User: A largely hydrophobic protein surface has to be matched in both shape and chemistry. How does a 79-residue minibinder manage that on the DUF4238 domain-containing protein from Streptococcus?

Target: MEKLSKVLVDKIWLIYFNNSSVPFITSDSPVVMYNFIRNSVSYADNGVGRDDTFIYYPLSSKILIKIVPRNFWGGNMKNLNNTLGFLSKADTSFINLVNDVQVRHAEKQVFVHPDFRDYLKTISST

Starting binder: SIYALIKLSNKIMMKLIKLLMKLAEKYEKAEEKDDDDDDDDEDEEIKFSDEELEEIFDLLKDVVIIQLGIQFAIQKSNN

The two are predicted to dock like this:
């Protein structure tokens, strides 16, 4: 099997720790390929090996995995290492984007930590 | 089987989350001490060995691969 593992290893992996009051949510299909050019979560528009595809995988309300193609920014991205990031109130727009991607990609259900159940009311308006 | 993949993913995820919470805790401690006049010993609390980080990323890669495999299998059965 040609390798999903080989393609993924060659990407840039970002771990984000969420210190804000806005949670990450998950779904019954939580690993989402997101085409940031087309703003699409459709499998028809996405591919693990595509240069226009981010991968978002929230592990909990506090932890997000973002995987970025090395060719996204040209040659400069070839030398970037895997890295860590911390999110705060200033990053609410990014967190809401990731949660929107989760909702759009979900098969049947989205999941939110019980402490943040009121958050679901804010995303139903979008 | 998809069930076997789900069980493997859950086992790896449990180990991964423990390591990630330790990592986050070390960063939280480092931020609390920015205004203190404490010394070089505080710097050791924010250091992560290359081996610890490599283990975390290896587990992450395994979990993502397994979870994508599950999701692709479900997607194909729906078509």

Reply: It lays two helices across the site. The first covers target I15, F17, L59 and F86, while the second runs from target W13 past V31 to Y43. The structures here are predicted, and every change in binding is a model's judgment of them, not a measurement.

User: What happens to binding when the binder carries I66L?

Reply: It probably stays level. Neither isomer makes steady contact with the target from this second-helix position. The starting design remains the current lead.

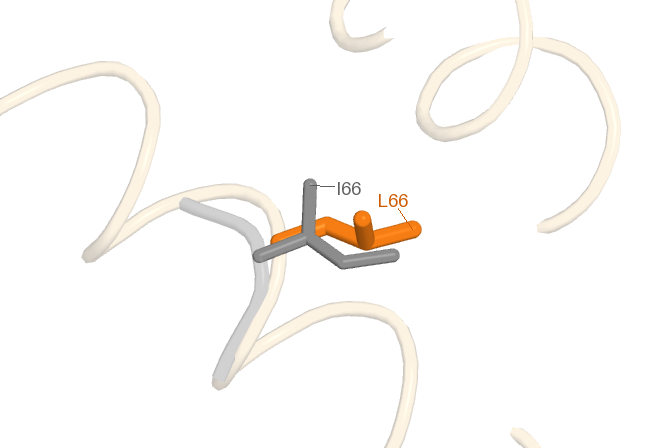
I66L, with no target residue near enough to draw; close-ups show old side chains gray, new ones orange and target residues blue. In every panel, a dashed line is a polar contact in that particular model; the description keeps to bonds found in a majority of the models.

User: Is the effect of L16I with F57L positive, negative or null?

Reply: Null, as predicted, so neither is kept. Both residues at binder position 16 only graze target L59. At 57, leucine retains the phenylalanine's contacts with target W13 and N82 but loses I15, suggesting that the ring is dispensable here.

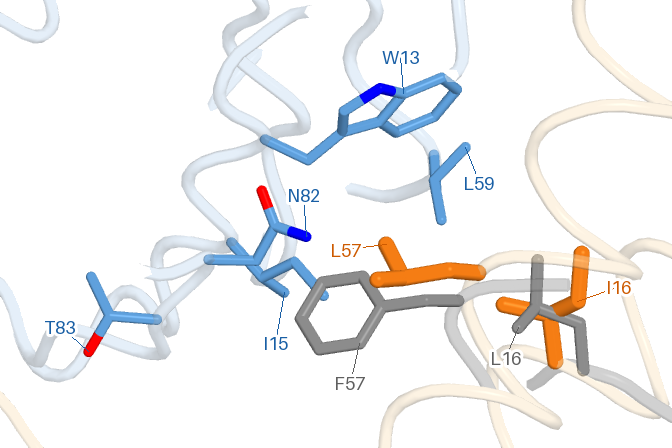
F57L and L16I with target W13, I15, L59, N82 and T83.

User: What is your best estimate for I46F?

Reply: It preserves binding, by this estimate. Position 46 lies in the binder's loop, where neither side chain settles against the target. The lead is unchanged.

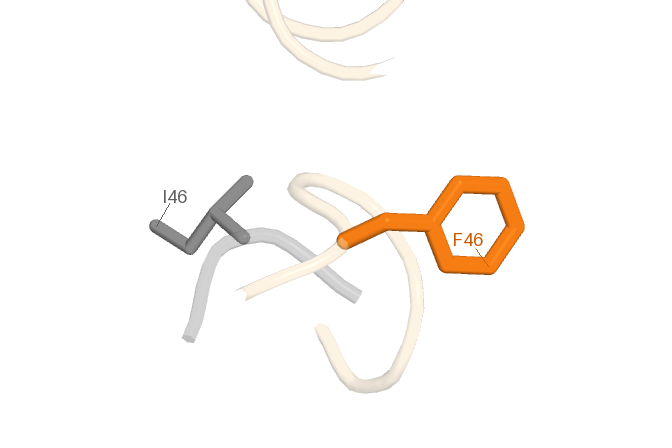
I46F, with no target residue close enough to be drawn.

User: What happens with Q71N and F72W?

Reply: Binding probably deteriorates, and the pair is dropped. In the lead, Q71 hydrogen-bonds to target S29 and the backbone of V31, while F72 rests on target M33 and Y43. The mutant cannot be placed reliably, so a shorter amide falling short or a larger ring crowding are only guesses.

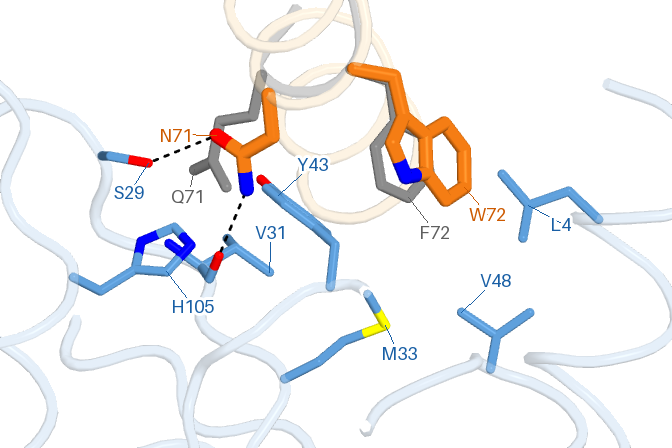
Q71N and F72W with target S29, V31, M33, Y43 and neighbors.

User: Is L23M with K61L positive, negative or null?

Reply: Positive, in the prediction, and this mutant becomes the current lead. Binder residue 23 trades target F17 and L84 for F86. Leucine at 61 keeps the lysine's contacts with target V9 and W13 and adds L8. An uncharged side chain plausibly suits that greasy patch, but either mutation could be responsible.

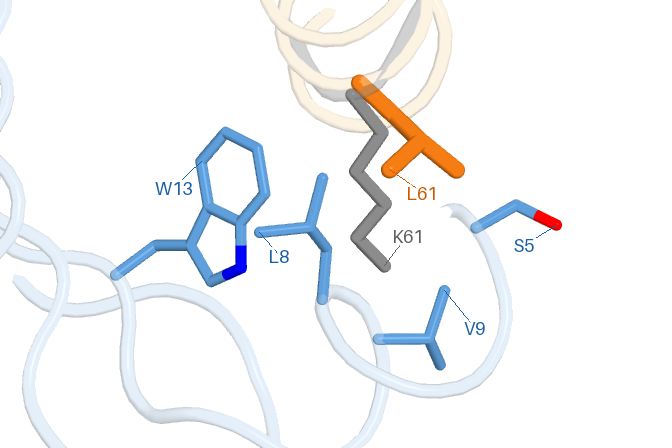
K61L with target S5, L8, V9 and W13.

User: Would you estimate that Y27R strengthens, weakens or preserves binding?

Reply: Strengthens, by this estimate, so R27 joins the lead. Tyrosine and arginine both lie against target F86 from the first helix, and binder M13 loses target Y57. Arginine can pair favorably with an aromatic ring, but the contacts themselves do not explain the gain.

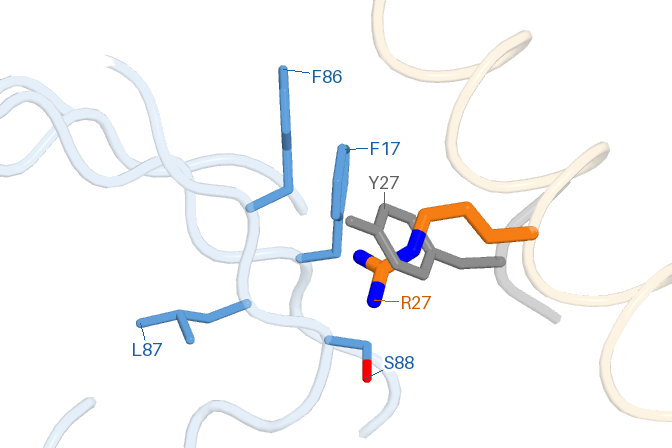
Y27R with target F17, F86, L87 and S88.

User: What happens when the binder carries L61M and Q71E?

Reply: Binding probably deteriorates, so the lead stands. Methionine keeps the leucine's contacts and adds target S5. Glutamate retains the hydrogen bonds to target S29 and the V31 backbone. With no contact lost, one possible cost is partly burying a charge at 71.

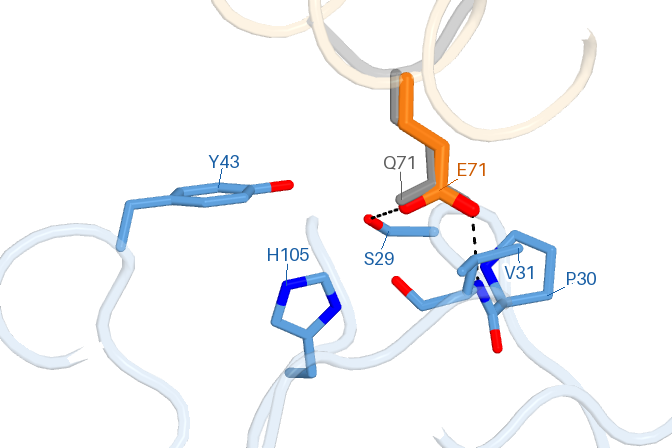
Q71E with target S29, P30, V31, Y43 and H105.

User: Which way does affinity go with V64L and Q75N?

Reply: The predicted effect is negative, and both are discarded. Binder V64 nestles among target W13, Y57 and I67. Leucine gains L8 and V31 but loses I67, perhaps sitting less deeply. At 75, the shorter asparagine leaves target Y43 and only brushes E107.

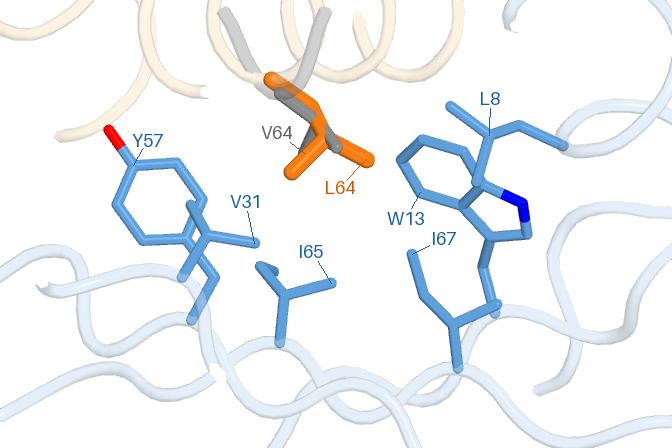
V64L with target L8, W13, V31, Y57, I65 and I67.

User: What is your estimate for S9F with L60W?

Reply: It weakens binding greatly, by this estimate, and is set aside. In the lead, S9 skims target Y57, and L60 fits against target W13, I15, I65 and L84. The mutant has no dependable predicted arrangement. Tryptophan may overfill that space, though the added phenylalanine could also interfere.

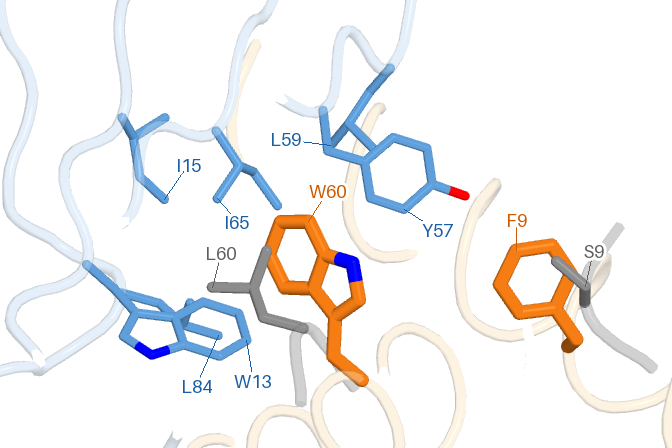
L60W and S9F with target W13, I15, Y57, L59, I65 and L84.

User: What happens with L60A and Q75F?

Reply: Binding probably improves, making this the current lead. Alanine at 60 keeps only target W13, giving up I15, I65 and L84. Phenylalanine at 75 meets target Y43, as glutamine did, but offers it an aromatic face. That pairing may help, or the smaller residue at 60 may let the helix settle; this mutant cannot separate the two.

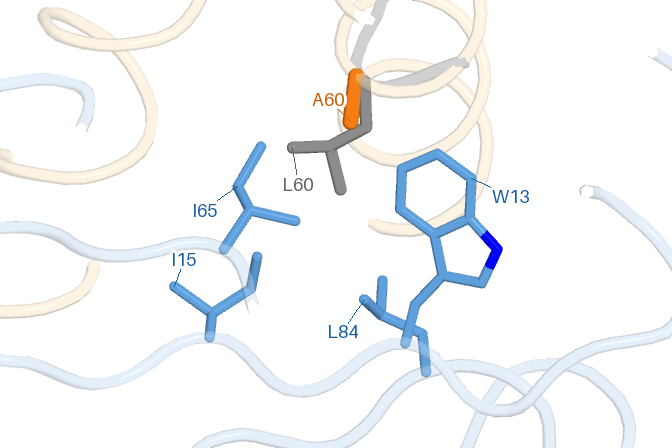
L60A with target W13, I15, I65 and L84.

User: Is R27H with V64H positive, negative or null?

Reply: Strongly negative, the model predicts, so neither is adopted. In the lead, R27 now touches target S88, and V64 still sits among target W13, Y57 and I67. The mutant's placement is uncertain. A polar ring seems ill suited to the valine's hydrophobic niche, but losing the arginine may matter too.

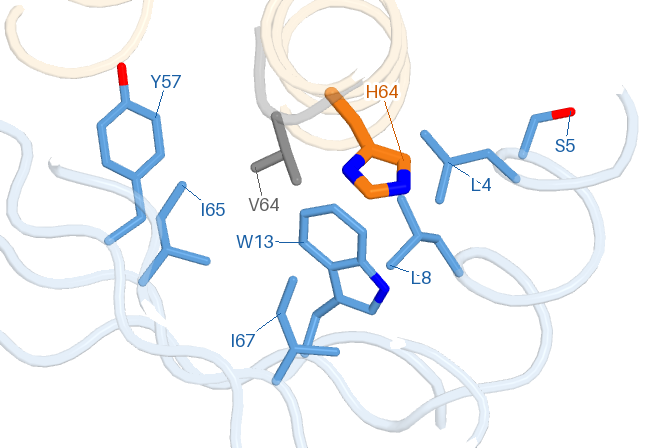
V64H laid onto the lead's pose, with target L8, W13, Y57, I67 and neighbors.

User: How would you estimate L16A with Q71K?

Reply: Binding is expected to weaken sharply, and the lead stays. Alanine at 16 loses the leucine's hold on target L59. Lysine at 71 still hydrogen-bonds to the target's V31 backbone, adds a bond to S29 and reaches Y43. These additions apparently cannot offset the lost packing, the new charge, or both.

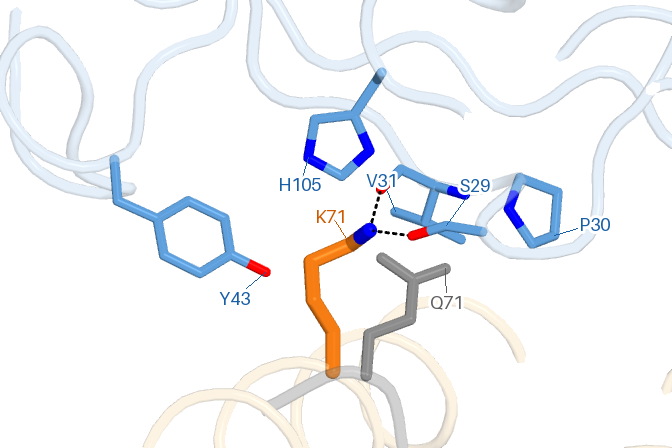
Q71K with target S29, P30, V31, Y43 and H105.

User: What happens when the binder carries E54Q and L61K?

Reply: Binding probably stays level, and the lead keeps E54 and L61. Either residue at 54 only grazes target L80. Lysine at 61 retains target V9 but loses L8 and W13. That apparently costs little, which cautions against crediting leucine alone for the earlier gain.

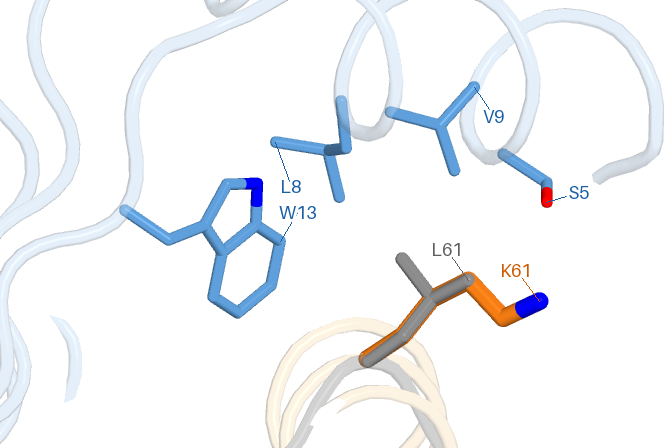
L61K with target S5, L8, V9 and W13.

User: What is the effect of L20F with E31D?

Reply: Negative, as computed, so both are left behind. Phenylalanine at 20 keeps target I15 and I63 but exchanges F17 for L84, and binder M23 and L53 both lose target F86. The ring may be prying these contacts apart. Aspartate at 31 gives up only a faint touch on target S88.

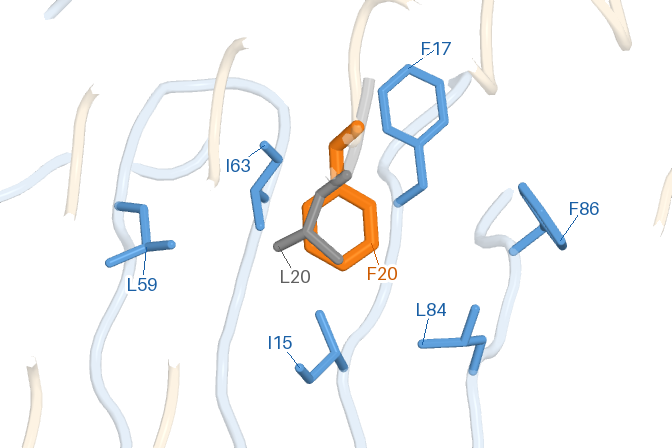
L20F with target I15, F17, L59, I63, L84 and F86.

User: Does I65L with Q71R strengthen, weaken or preserve binding?

Reply: It weakens it greatly, by this estimate, and is not kept. Leucine at binder position 65 retains target L4 and S5 and adds L8. Arginine at 71 keeps the hydrogen bond to the target's V31 backbone but no longer nestles against S29 and V31. Its bulk and charge are the likelier problem, though that is an inference.

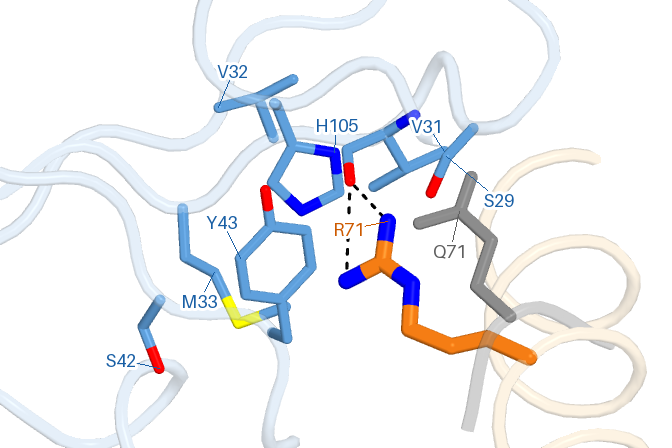
Q71R with target S29, V31, M33, Y43 and neighbors.

User: What happens with A60V and V63S?

Reply: Binding probably deteriorates, leaving the lead as it is. Valine at 60 adds target I65 to W13, and serine at 63 adds a hydrogen bond to target Y57, which the old valine simply leaned on. Yet binder M23 and L53 lose target F86. Extra bulk at 60 may disturb the fit, or serine may cover the tyrosine less well.

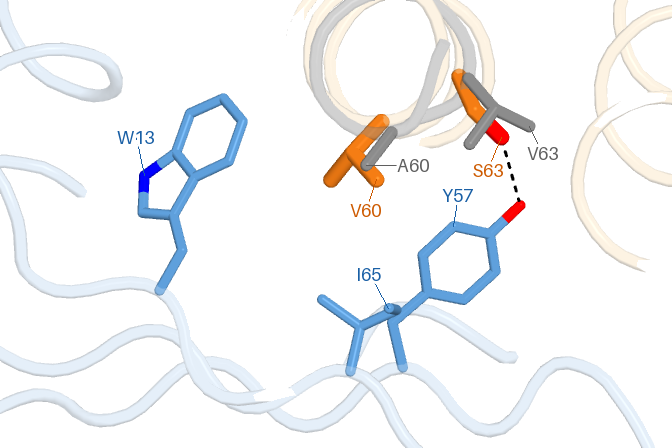
A60V and V63S with target W13, Y57 and I65.

User: Is Q67I with F75A positive, negative or null?

Reply: Negative, in the prediction, so neither goes forward. Isoleucine at 67 keeps target V31 but swaps P30 for Y57, and alanine at 75 hardly reaches target Y43. The whole binder shifts, with L16 leaving target L59 and L20 leaving target I15 and F17. The original pair may help hold it in register.

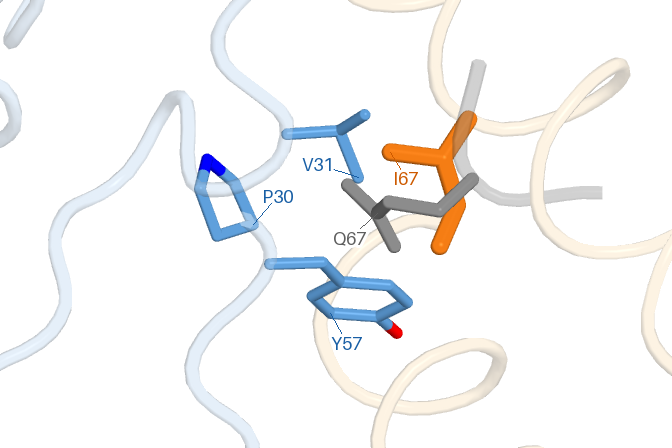
Q67I with target P30, V31 and Y57.

User: What is your best estimate for L16F with M21E?

Reply: It weakens binding greatly, by this estimate, and the lead holds. Phenylalanine at 16 keeps target L59 and adds I65, while glutamate at 21 loses the methionine's contact with target I63. Placing a charge beside that hydrophobic strand is a plausible cause, although the ring may also crowd the interface.

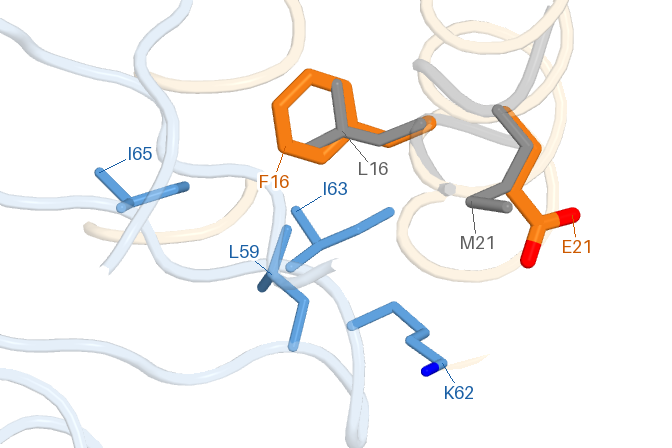
L16F and M21E with target L59, K62, I63 and I65.

User: Which design comes out best, and what does this target want?

Reply: The best carries L23M, Y27R, L60A, K61L and Q75F. It is predicted to bind far better than the start, with a confidently modelled interface.

Final binder: SIYALIKLSNKIMMKLIKLLMKMAEKREKAEEKDDDDDDDDEDEEIKFSDEELEEIFDLALDVVIIQLGIQFAIFKSNN

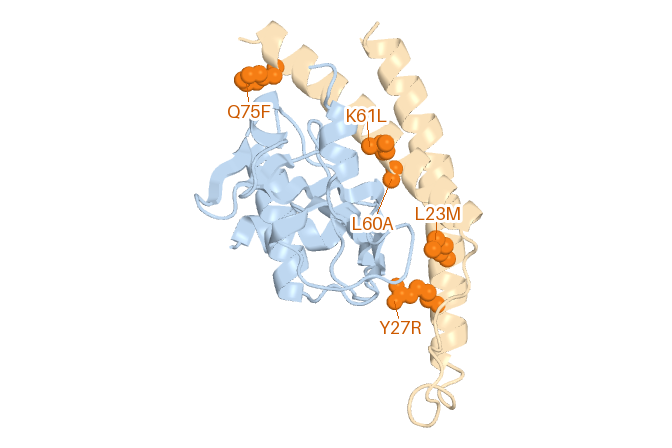
The final complex, with the target pale blue, the binder pale orange and side chains that differ from the start as orange spheres.

The predictions favor a broad hydrophobic face with closely fitted side chains. On the binder's first helix, that means L16, L20, M21 and M23 covering target L59, I15, F17, I63 and F86. Arginine at 27 is the only gain traced to a single mutation.

On the second helix, they favor small A60 and compact V64 against target W13, V63 against target Y57, and F75 on target Y43. Binder L68 and F72 extend the nonpolar face to target V31 and M33. Neutral glutamines at 67 and 71 suit the target's S29–V31 loop, with Q71 bonding to its backbone. Binder positions 46, 57, 61 and 66 appear more forgiving.

The models argue against extra bulk at 20, 60 or 64, charge at 21, and shrinking 16 or 75. Every mutant that replaces Q71 also fares worse, even when its hydrogen bonds survive. These warnings all come from paired mutations, so they are less certain for any one position.